Interviewer: The target is an RmlC-like cupin from Pezizomycotina, possibly just one domain of the protein: MSAMVPPFPNPKAIPHLWNYEELRPLLIESSKLVNTHEAERRVLMLINPACKAPQTTDTLYAGLQLINPGETAPAHRHVAFALRFIIEGDRGFTAVEGEKIYMKRGDVILTPSWTWHDHGHEGDGPMIWLDGLDLPIYQSLPVNFAEMYAEPRYPSE

The starting design is a 65-residue minibinder: MKRYSFDYDGDDDEENLRKALRVVSEIIRDFGDGYLSPFVLLLLMVLGFIRNNDDDDITITIYVV

Computed backbone of the complex, before any changes:
Amino acid sequence: MSAMVPPFPNPKAIPHLWNYEELRPLLIESSKLVNTHEAERRVLMLINPACKAPQTTDTLYAGLQLINPGETAPAHRHVAFALRFIIEGDRGFTAVEGEKIYMKRGDVILTPSWTWHDHGHEGDGPMIWLDGLDLPIYQSLPVNFAEMYAEPRYPSE
Amino acid sequence: MKRYSFDYDGDDDEENLRKALRVVSEIIRDFGDGYLSPFVLLLLMVLGFIRNNDDDDITITIYVV
């Protein structure tokens, strides 16, 4: 059997636990150091100890994101499939293809490949969610790319 | 947009998995399976995250547009 085609799977990722109670203070503290209106910059990537960014596993990415009241992210779409699981916070929203969804703890918002989406926060206090994407797959295929919409918001209705 | 939900029980891993798989089946029935391979894996990752972080009971609601 050649090294190019081994006779069994050989993932790099190892089992690992990320402790939210330990990570939450780090995420909050990092939000104070990054003085920006863009929520995309307040991300803790959950990188497998045996892998490199953006690999949470060999093929999946997960990251914790914090968004403060009044912050928005511009509309865009990308090749990777994404979901967003809401851990805490009130009246943040994700808009998918123009449909605005207010989110609360326990909500999972799907943003499939090449669908327009944006987000914002009209509530109080920080909102924290887990983003999951199949991003590492598309980095290796080199077809990982995105498109920004011409305006900050995709048309609602 | 369709909404799918299940009640996550912090004390019963096997039942949580069965509930999640039932919701996946409903989503496949309604939307087809063209986009769902990464969704199943990512949803399992979310359930693992919840399990590892001292969960209270929680209702999981999945929004499909």
């Amino acid at each position: 059997m050649s090294a190019m085609v081994p006779p069994f799977p050989n993932p790099k990722a190892i089992p690992h636990l990320w402790n939210y109670e330990e990570l939450r203070p780090l995420l909050i503290e990092s939000s104070k150091l990054v003085n920006t209106h863009e929520a995309e910059r307040r991300v803790l990537m959950l990188i497998n100890p045996a892998c490199k960014a953006p690999q949470t596993t060999d093929t999946l990415y997960a990251g914790l994101q914090l968004i403060n009241p009044g912050e928005t992210a511009p509309a865009h779409r990308h090749v990777a499939f994404a979901l967003r699981f809401i851990i805490e916070g009130d009246r943040g929203f994700t808009a998918v293809e123009g449909e605005k969804i207010y989110m609360k703890r326990g909500d999972v918002i799907l943003t499939p490949s090449w669908t327009w989406h944006d987000h914002g926060h009209e509530g109080d206090g920080p909102m924290i969610w887990l983003d999951g994407l199949d991003l590492p797959i598309y980095q290796s295929l080199p077809v990982n790319f995105a498109e920004m919409y011409a305006e900050p918001r995709y048309p609602s209705e | 947009m369709k909404r799918y939900s299940f009640d996550y029980d912090g004390d019963d891993d096997e039942e949580n998995l069965r509930k999640a798989l039932r919701v996946v089946s409903e989503i496949i029935r309604d939307f087809g399976d063209g986009y769902l391979s990464p969704f199943v894996l990512l949803l399992l990752m979310v359930l693992g995250f919840i399990r590892n972080n001292d969960d209270d009971d929680i209702t999981i609601t999945i929004y499909v547009v």

Where do they meet?

Designer: The binder's second helix lies across a hydrophobic surface that includes target L60, F81, L83, F85 and I87. Its second strand pairs with the target strand running from G106 to L110. Every structure here, and every gain, loss or tie, is a computational estimate rather than a measurement.

Interviewer: Each round mutates the parent sequence, meaning the best design so far. What does N53Y do?

Designer: The calculation is indifferent to it, so the parent stays. Binder N53, on the helix, hydrogen-bonds to the backbone of target W18 and Y20. Tyrosine gives up those bonds, keeps the packing on Y20 and reaches target I87, while binder F49 picks up target F85. The added packing may offset the lost bonds.

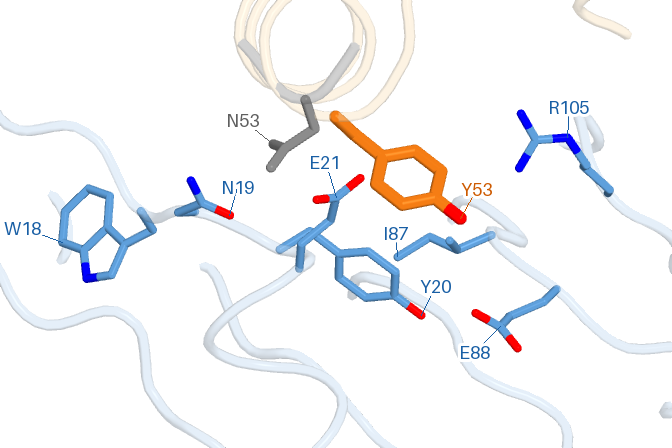
N53Y near target W18, Y20 and I87, with the old side chain gray, the new one orange and target residues blue. Dashes in these pictures mark polar contacts in a single prediction; some don't hold up in repeat predictions, and the text doesn't count them.

Interviewer: And M1H?

Designer: It makes no real difference and is not kept. Like methionine, histidine at the binder's N-terminus rests against target E99 and I101, and it adds side-chain and backbone hydrogen bonds to E99. Such bonds may gain little at a chain end, where water probably competes.

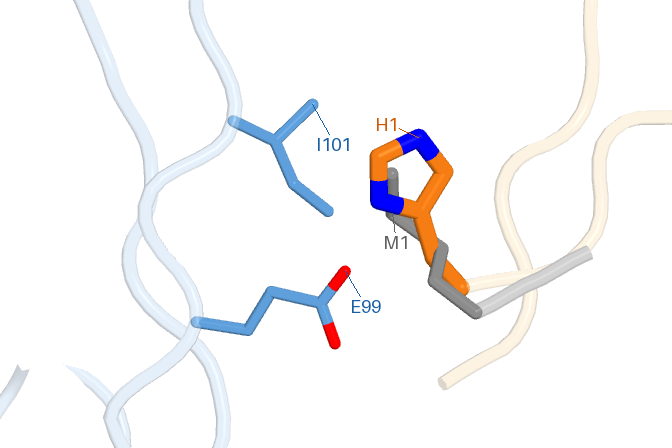
M1H beside target E99 and I101.

Interviewer: How does I60Y fare?

Designer: It is disfavored by the calculation. Binder I60, on the pairing strand, only grazes target F85, G106 and V108. The variant cannot be placed with confidence, so I can only suggest that the ring is too bulky there.

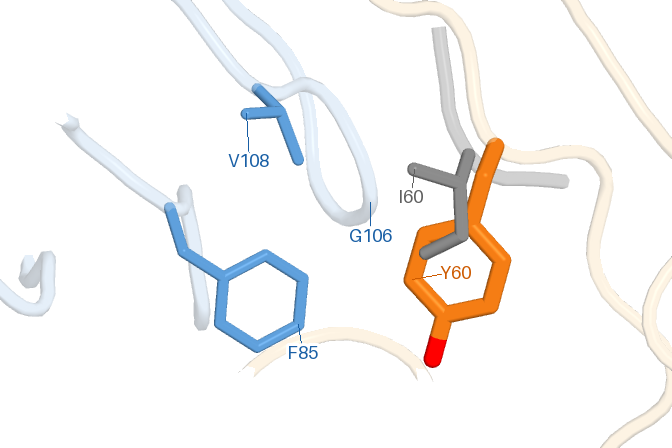
I60Y with target F85, G106 and V108.

Interviewer: What about I60Q?

Designer: The calculation disfavors this too, again without a dependable structure. Glutamine is slimmer than tyrosine, but both bring a polar group. Despite its light contact, isoleucine may matter as a nonpolar, strand-friendly residue that supports the binder's fold.

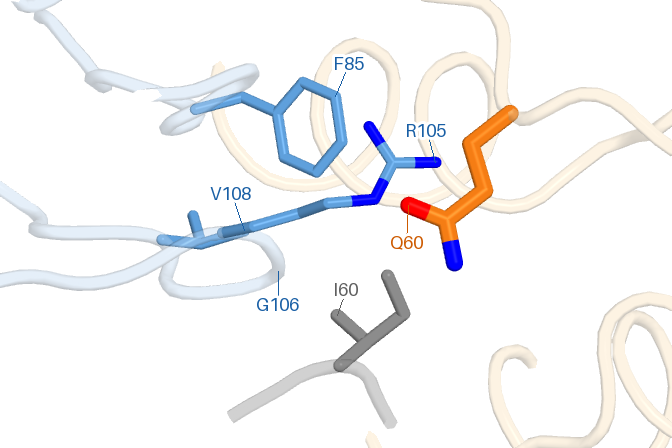
I60Q, laid onto the earlier design's pose, near target F85, R105, G106 and V108.

Interviewer: What happens with L42N/I60M?

Designer: The pair comes out about even, and the parent is unchanged. Binder L42, in mid-helix, packs against target L60, F81, L83, G132 and L133. Asparagine keeps L83 and G132 and hydrogen-bonds to the L133 backbone, while binder M60 settles on target F85. Binder P38 also loses target D134, and binder F49 loses target L64. Gains and losses may cancel, but neither mutation can be judged alone.

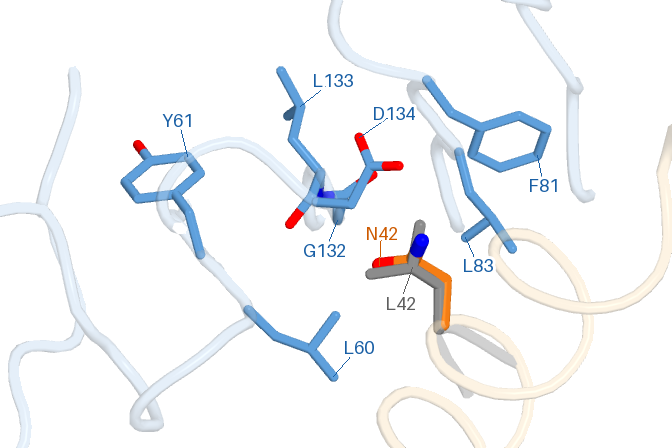
L42N among target L60, F81, L83, G132 and L133.

Interviewer: And N52Q?

Designer: This mutation is favored by the calculation and enters the parent sequence. Both amides, near the end of the binder helix, pack on target L17. Binder F49 gains target F85, but that also happens with N53Y, to no benefit, so the contacts don't explain the result. Glutamine's greater helix propensity may contribute.

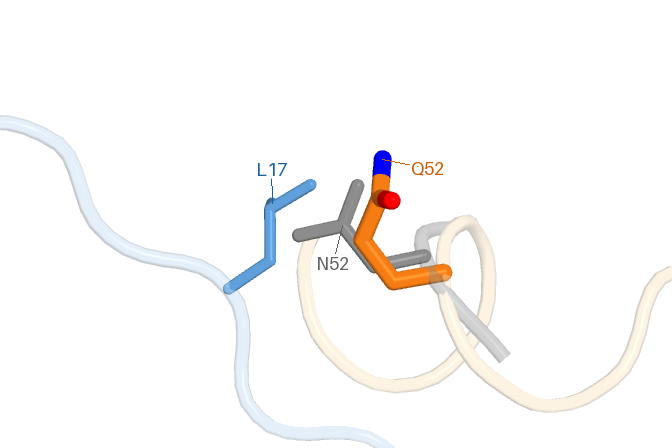
N52Q next to target L17.

Interviewer: What comes of D54N?

Designer: It is disfavored. Binder D54, in the loop after the helix, forms a salt bridge with target R105. No reliable pose emerges for the variant, but asparagine keeps roughly the same shape while dropping the charge, which suggests that the charge matters.

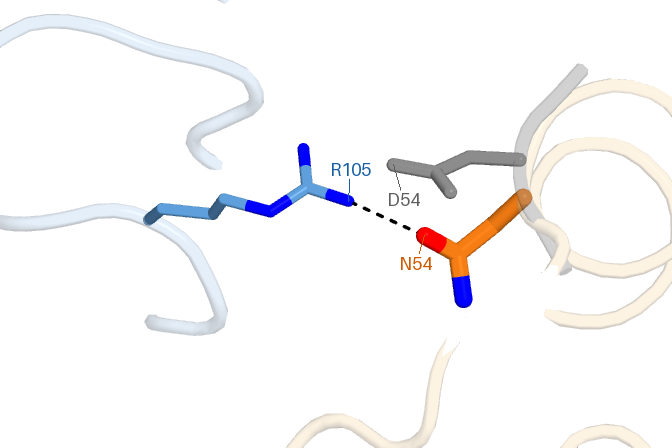
D54N beside target R105.

Interviewer: How about I60P?

Designer: The calculation disfavors it strongly. In this parent, binder I60 packs on target F85, and with proline the binder's position becomes uncertain. Proline lacks a backbone NH and restricts the chain, so it plausibly distorts the pairing strand.

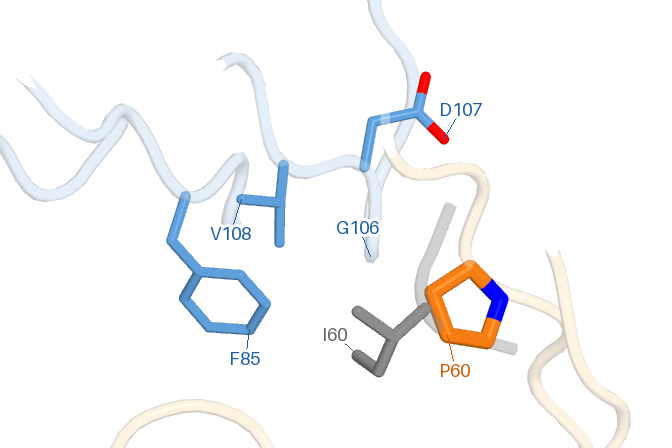
I60P near target F85, G106, D107 and V108.

Interviewer: And N53R?

Designer: Arginine there is disfavored by the calculation. Binder N53 lies against target N19 and Y20 and bonds to the W18 and Y20 backbone. The variant yields no trustworthy model. Arginine may lose those bonds without tyrosine's compensating packing, and it would bring a positive charge near target R105.

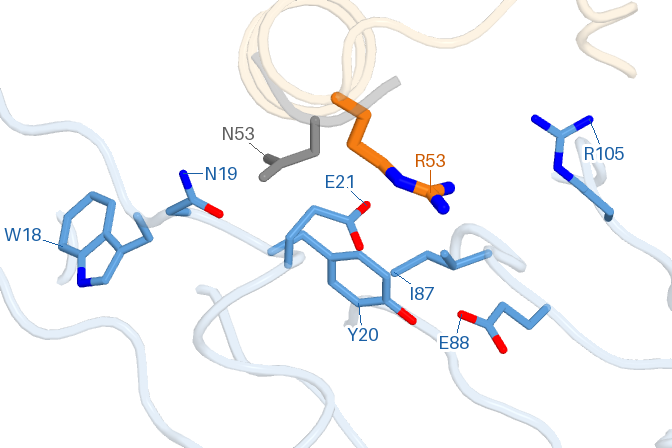
N53R with target W18, N19, Y20 and R105.

Interviewer: What does P38I do?

Designer: The result is a disfavored design. Binder P38 sits early in the helix, against target F81 and D134. With no convincing placement for isoleucine, my guess is that a larger, purely nonpolar side chain sits poorly beside that carboxylate.

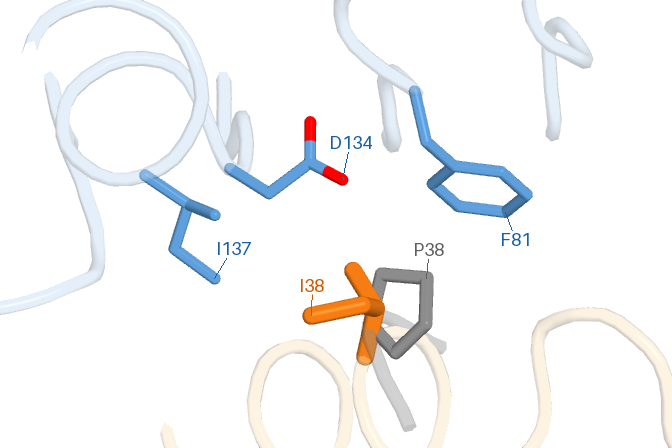
P38I near target F81, D134 and I137.

Interviewer: And F49K?

Designer: That is heavily disfavored. From the helix, binder F49 fills a pocket lined by target Y20, L64, F85, I87 and L130. The lysine variant has no credible pose, presumably because it removes the ring and offers a charge to a hydrophobic hollow.

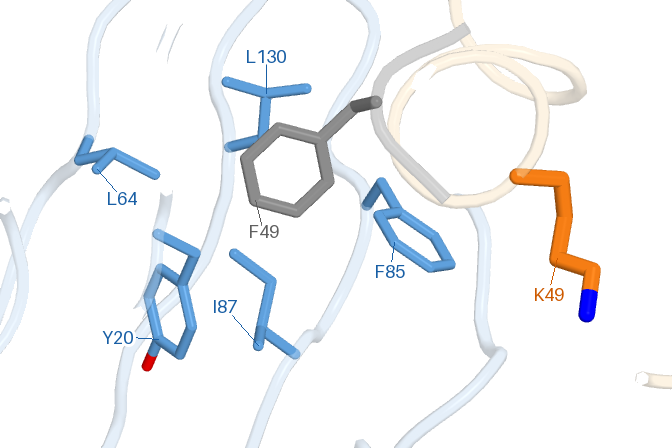
F49K, laid onto the earlier design's pose, among target Y20, L64, F85, I87 and L130.

Interviewer: What about L41R/V65P?

Designer: The calculation favors the pair, and both are carried forward. On the binder helix, R41 keeps leucine's packing on target L60 and adds a hydrogen bond to target T59, as suits a long chain with a polar tip. At the binder's C-terminus, P65 keeps valine's contact with target V96 and trades E99 for L110 and P112.

Elsewhere, binder M1 gains target V96 and a backbone hydrogen bond to E99, binder I58 reaches target F85, and binder V46 loses target L83. Either mutation, or both, could be responsible for the improvement.

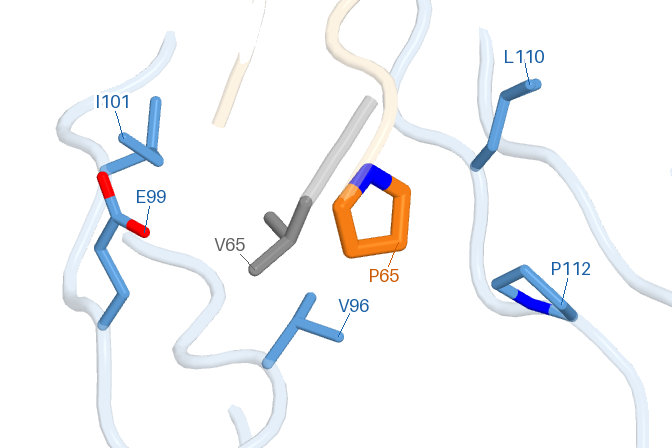
V65P with target V96, E99, L110 and P112.

Interviewer: How does I62V turn out?

Designer: It is sharply disfavored by the calculation. Binder I62 packs from the pairing strand onto target V108 and L110. Valine is only one carbon smaller and suits strands well, yet the complex is no longer confidently predicted. That suggests a close fit requiring isoleucine's reach.

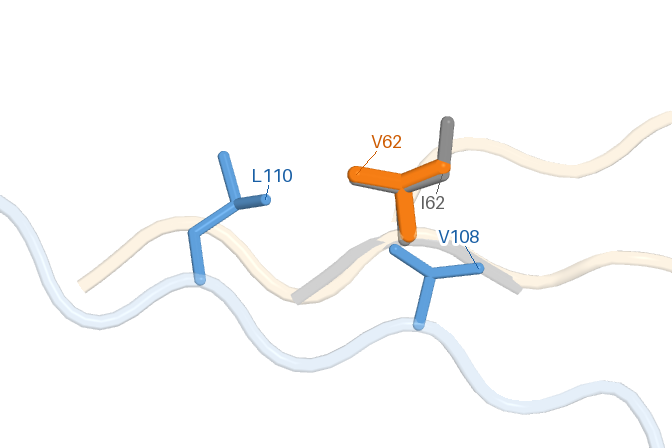
I62V against target V108 and L110.

Interviewer: And P38T?

Designer: This is strongly favored and joins the parent sequence. Binder T38 keeps proline's packing on target F81 and D134 and adds a hydrogen bond to D134, although binder I58 slips off target F85. Threonine and isoleucine are both beta-branched, so their opposite outcomes point to the hydroxyl, perhaps helped by threonine's smaller size.

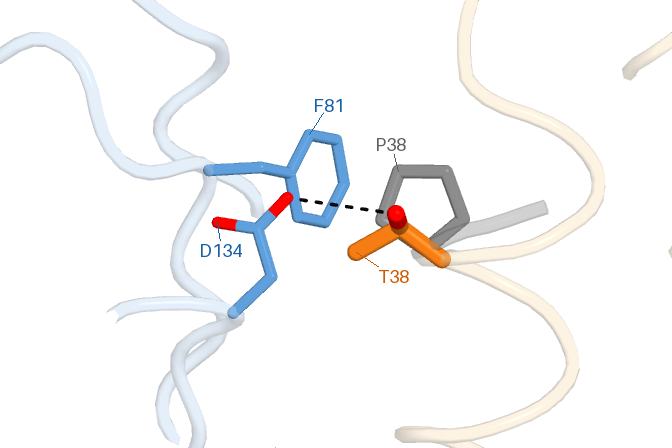
P38T beside target F81 and D134.

Interviewer: What happens with I50F/Q52M?

Designer: Together they are disfavored, and neither is kept. These helix positions hold on to their partners, with binder 50 on target F85 and binder 52 on target L17. The contacts therefore offer no explanation, and I can't assign the loss to either mutation.

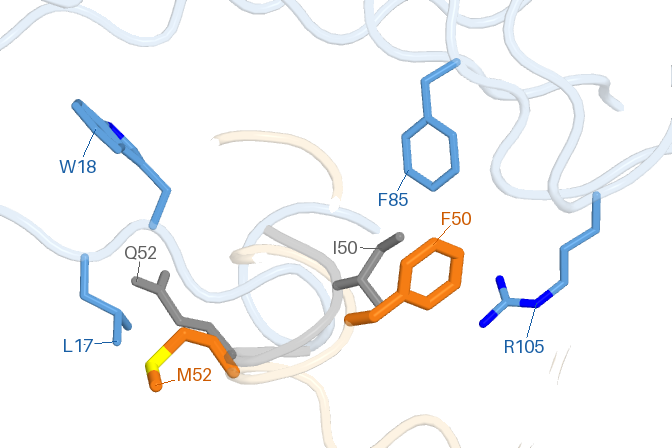
I50F/Q52M near target L17, W18, F85 and R105.

Interviewer: And Y35Q?

Designer: The calculation disfavors it by a wide margin. Binder Y35, in the loop before the helix, packs on target F81 and P112. Glutamine retains only F81, and binder M45 loses target L60. A broad aromatic ring probably spans this patch in a way that a flexible amide cannot.

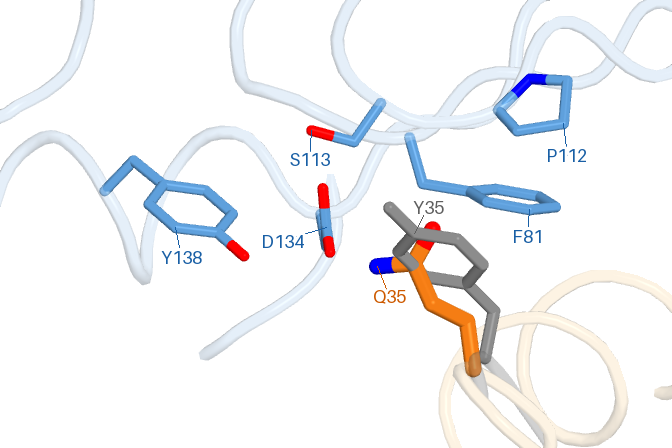
Y35Q near target F81 and P112.

Interviewer: Which design is best overall?

Designer: The one carrying P38T/L41R/N52Q/V65P, which the calculation strongly favors over the start and models with a confident interface: MKRYSFDYDGDDDEENLRKALRVVSEIIRDFGDGYLSTFVRLLLMVLGFIRQNDDDDITITIYVP

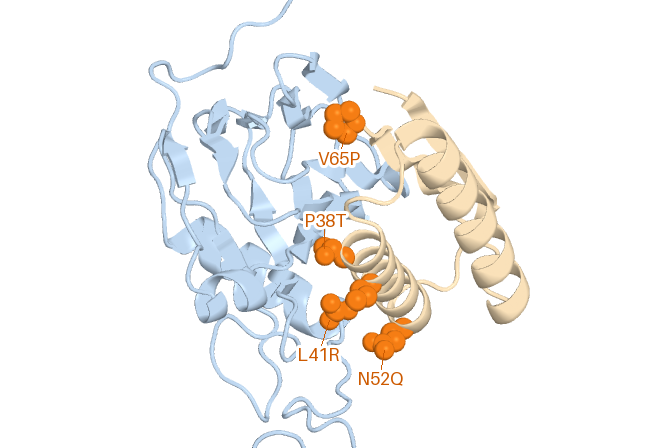
The whole final complex, with the target pale blue, the binder pale orange and side chains that differ from the start as orange spheres.

Interviewer: So what does this target want from a binder?

Designer: The predictions favor a hydrophobic center: binder F49 in the pocket formed by target Y20, I87 and L130, a full-length isoleucine at binder 62 against target V108 and L110, and Y35 across target F81 and P112. Binder L42, M45, V46 and I50 extend the packing, while the backbones of binder T61 and Y63 pair with the target strand.

Around that center, they favor matched polar groups: binder T38 for target D134, binder D54 for target R105, and binder N53 for the target backbone, though tyrosine does about as well there. Glutamine is preferred to asparagine at binder 52, and R41 and P65 are supported only as a pair.

On the binder, the predictions argue against lysine at 49, valine at 62, glutamine at 35, isoleucine at 38, arginine at 53, removing the charge at 54, and combining F50 with M52. Position 60 appears to need a nonpolar chain that fits a strand, so avoid tyrosine, glutamine and especially proline.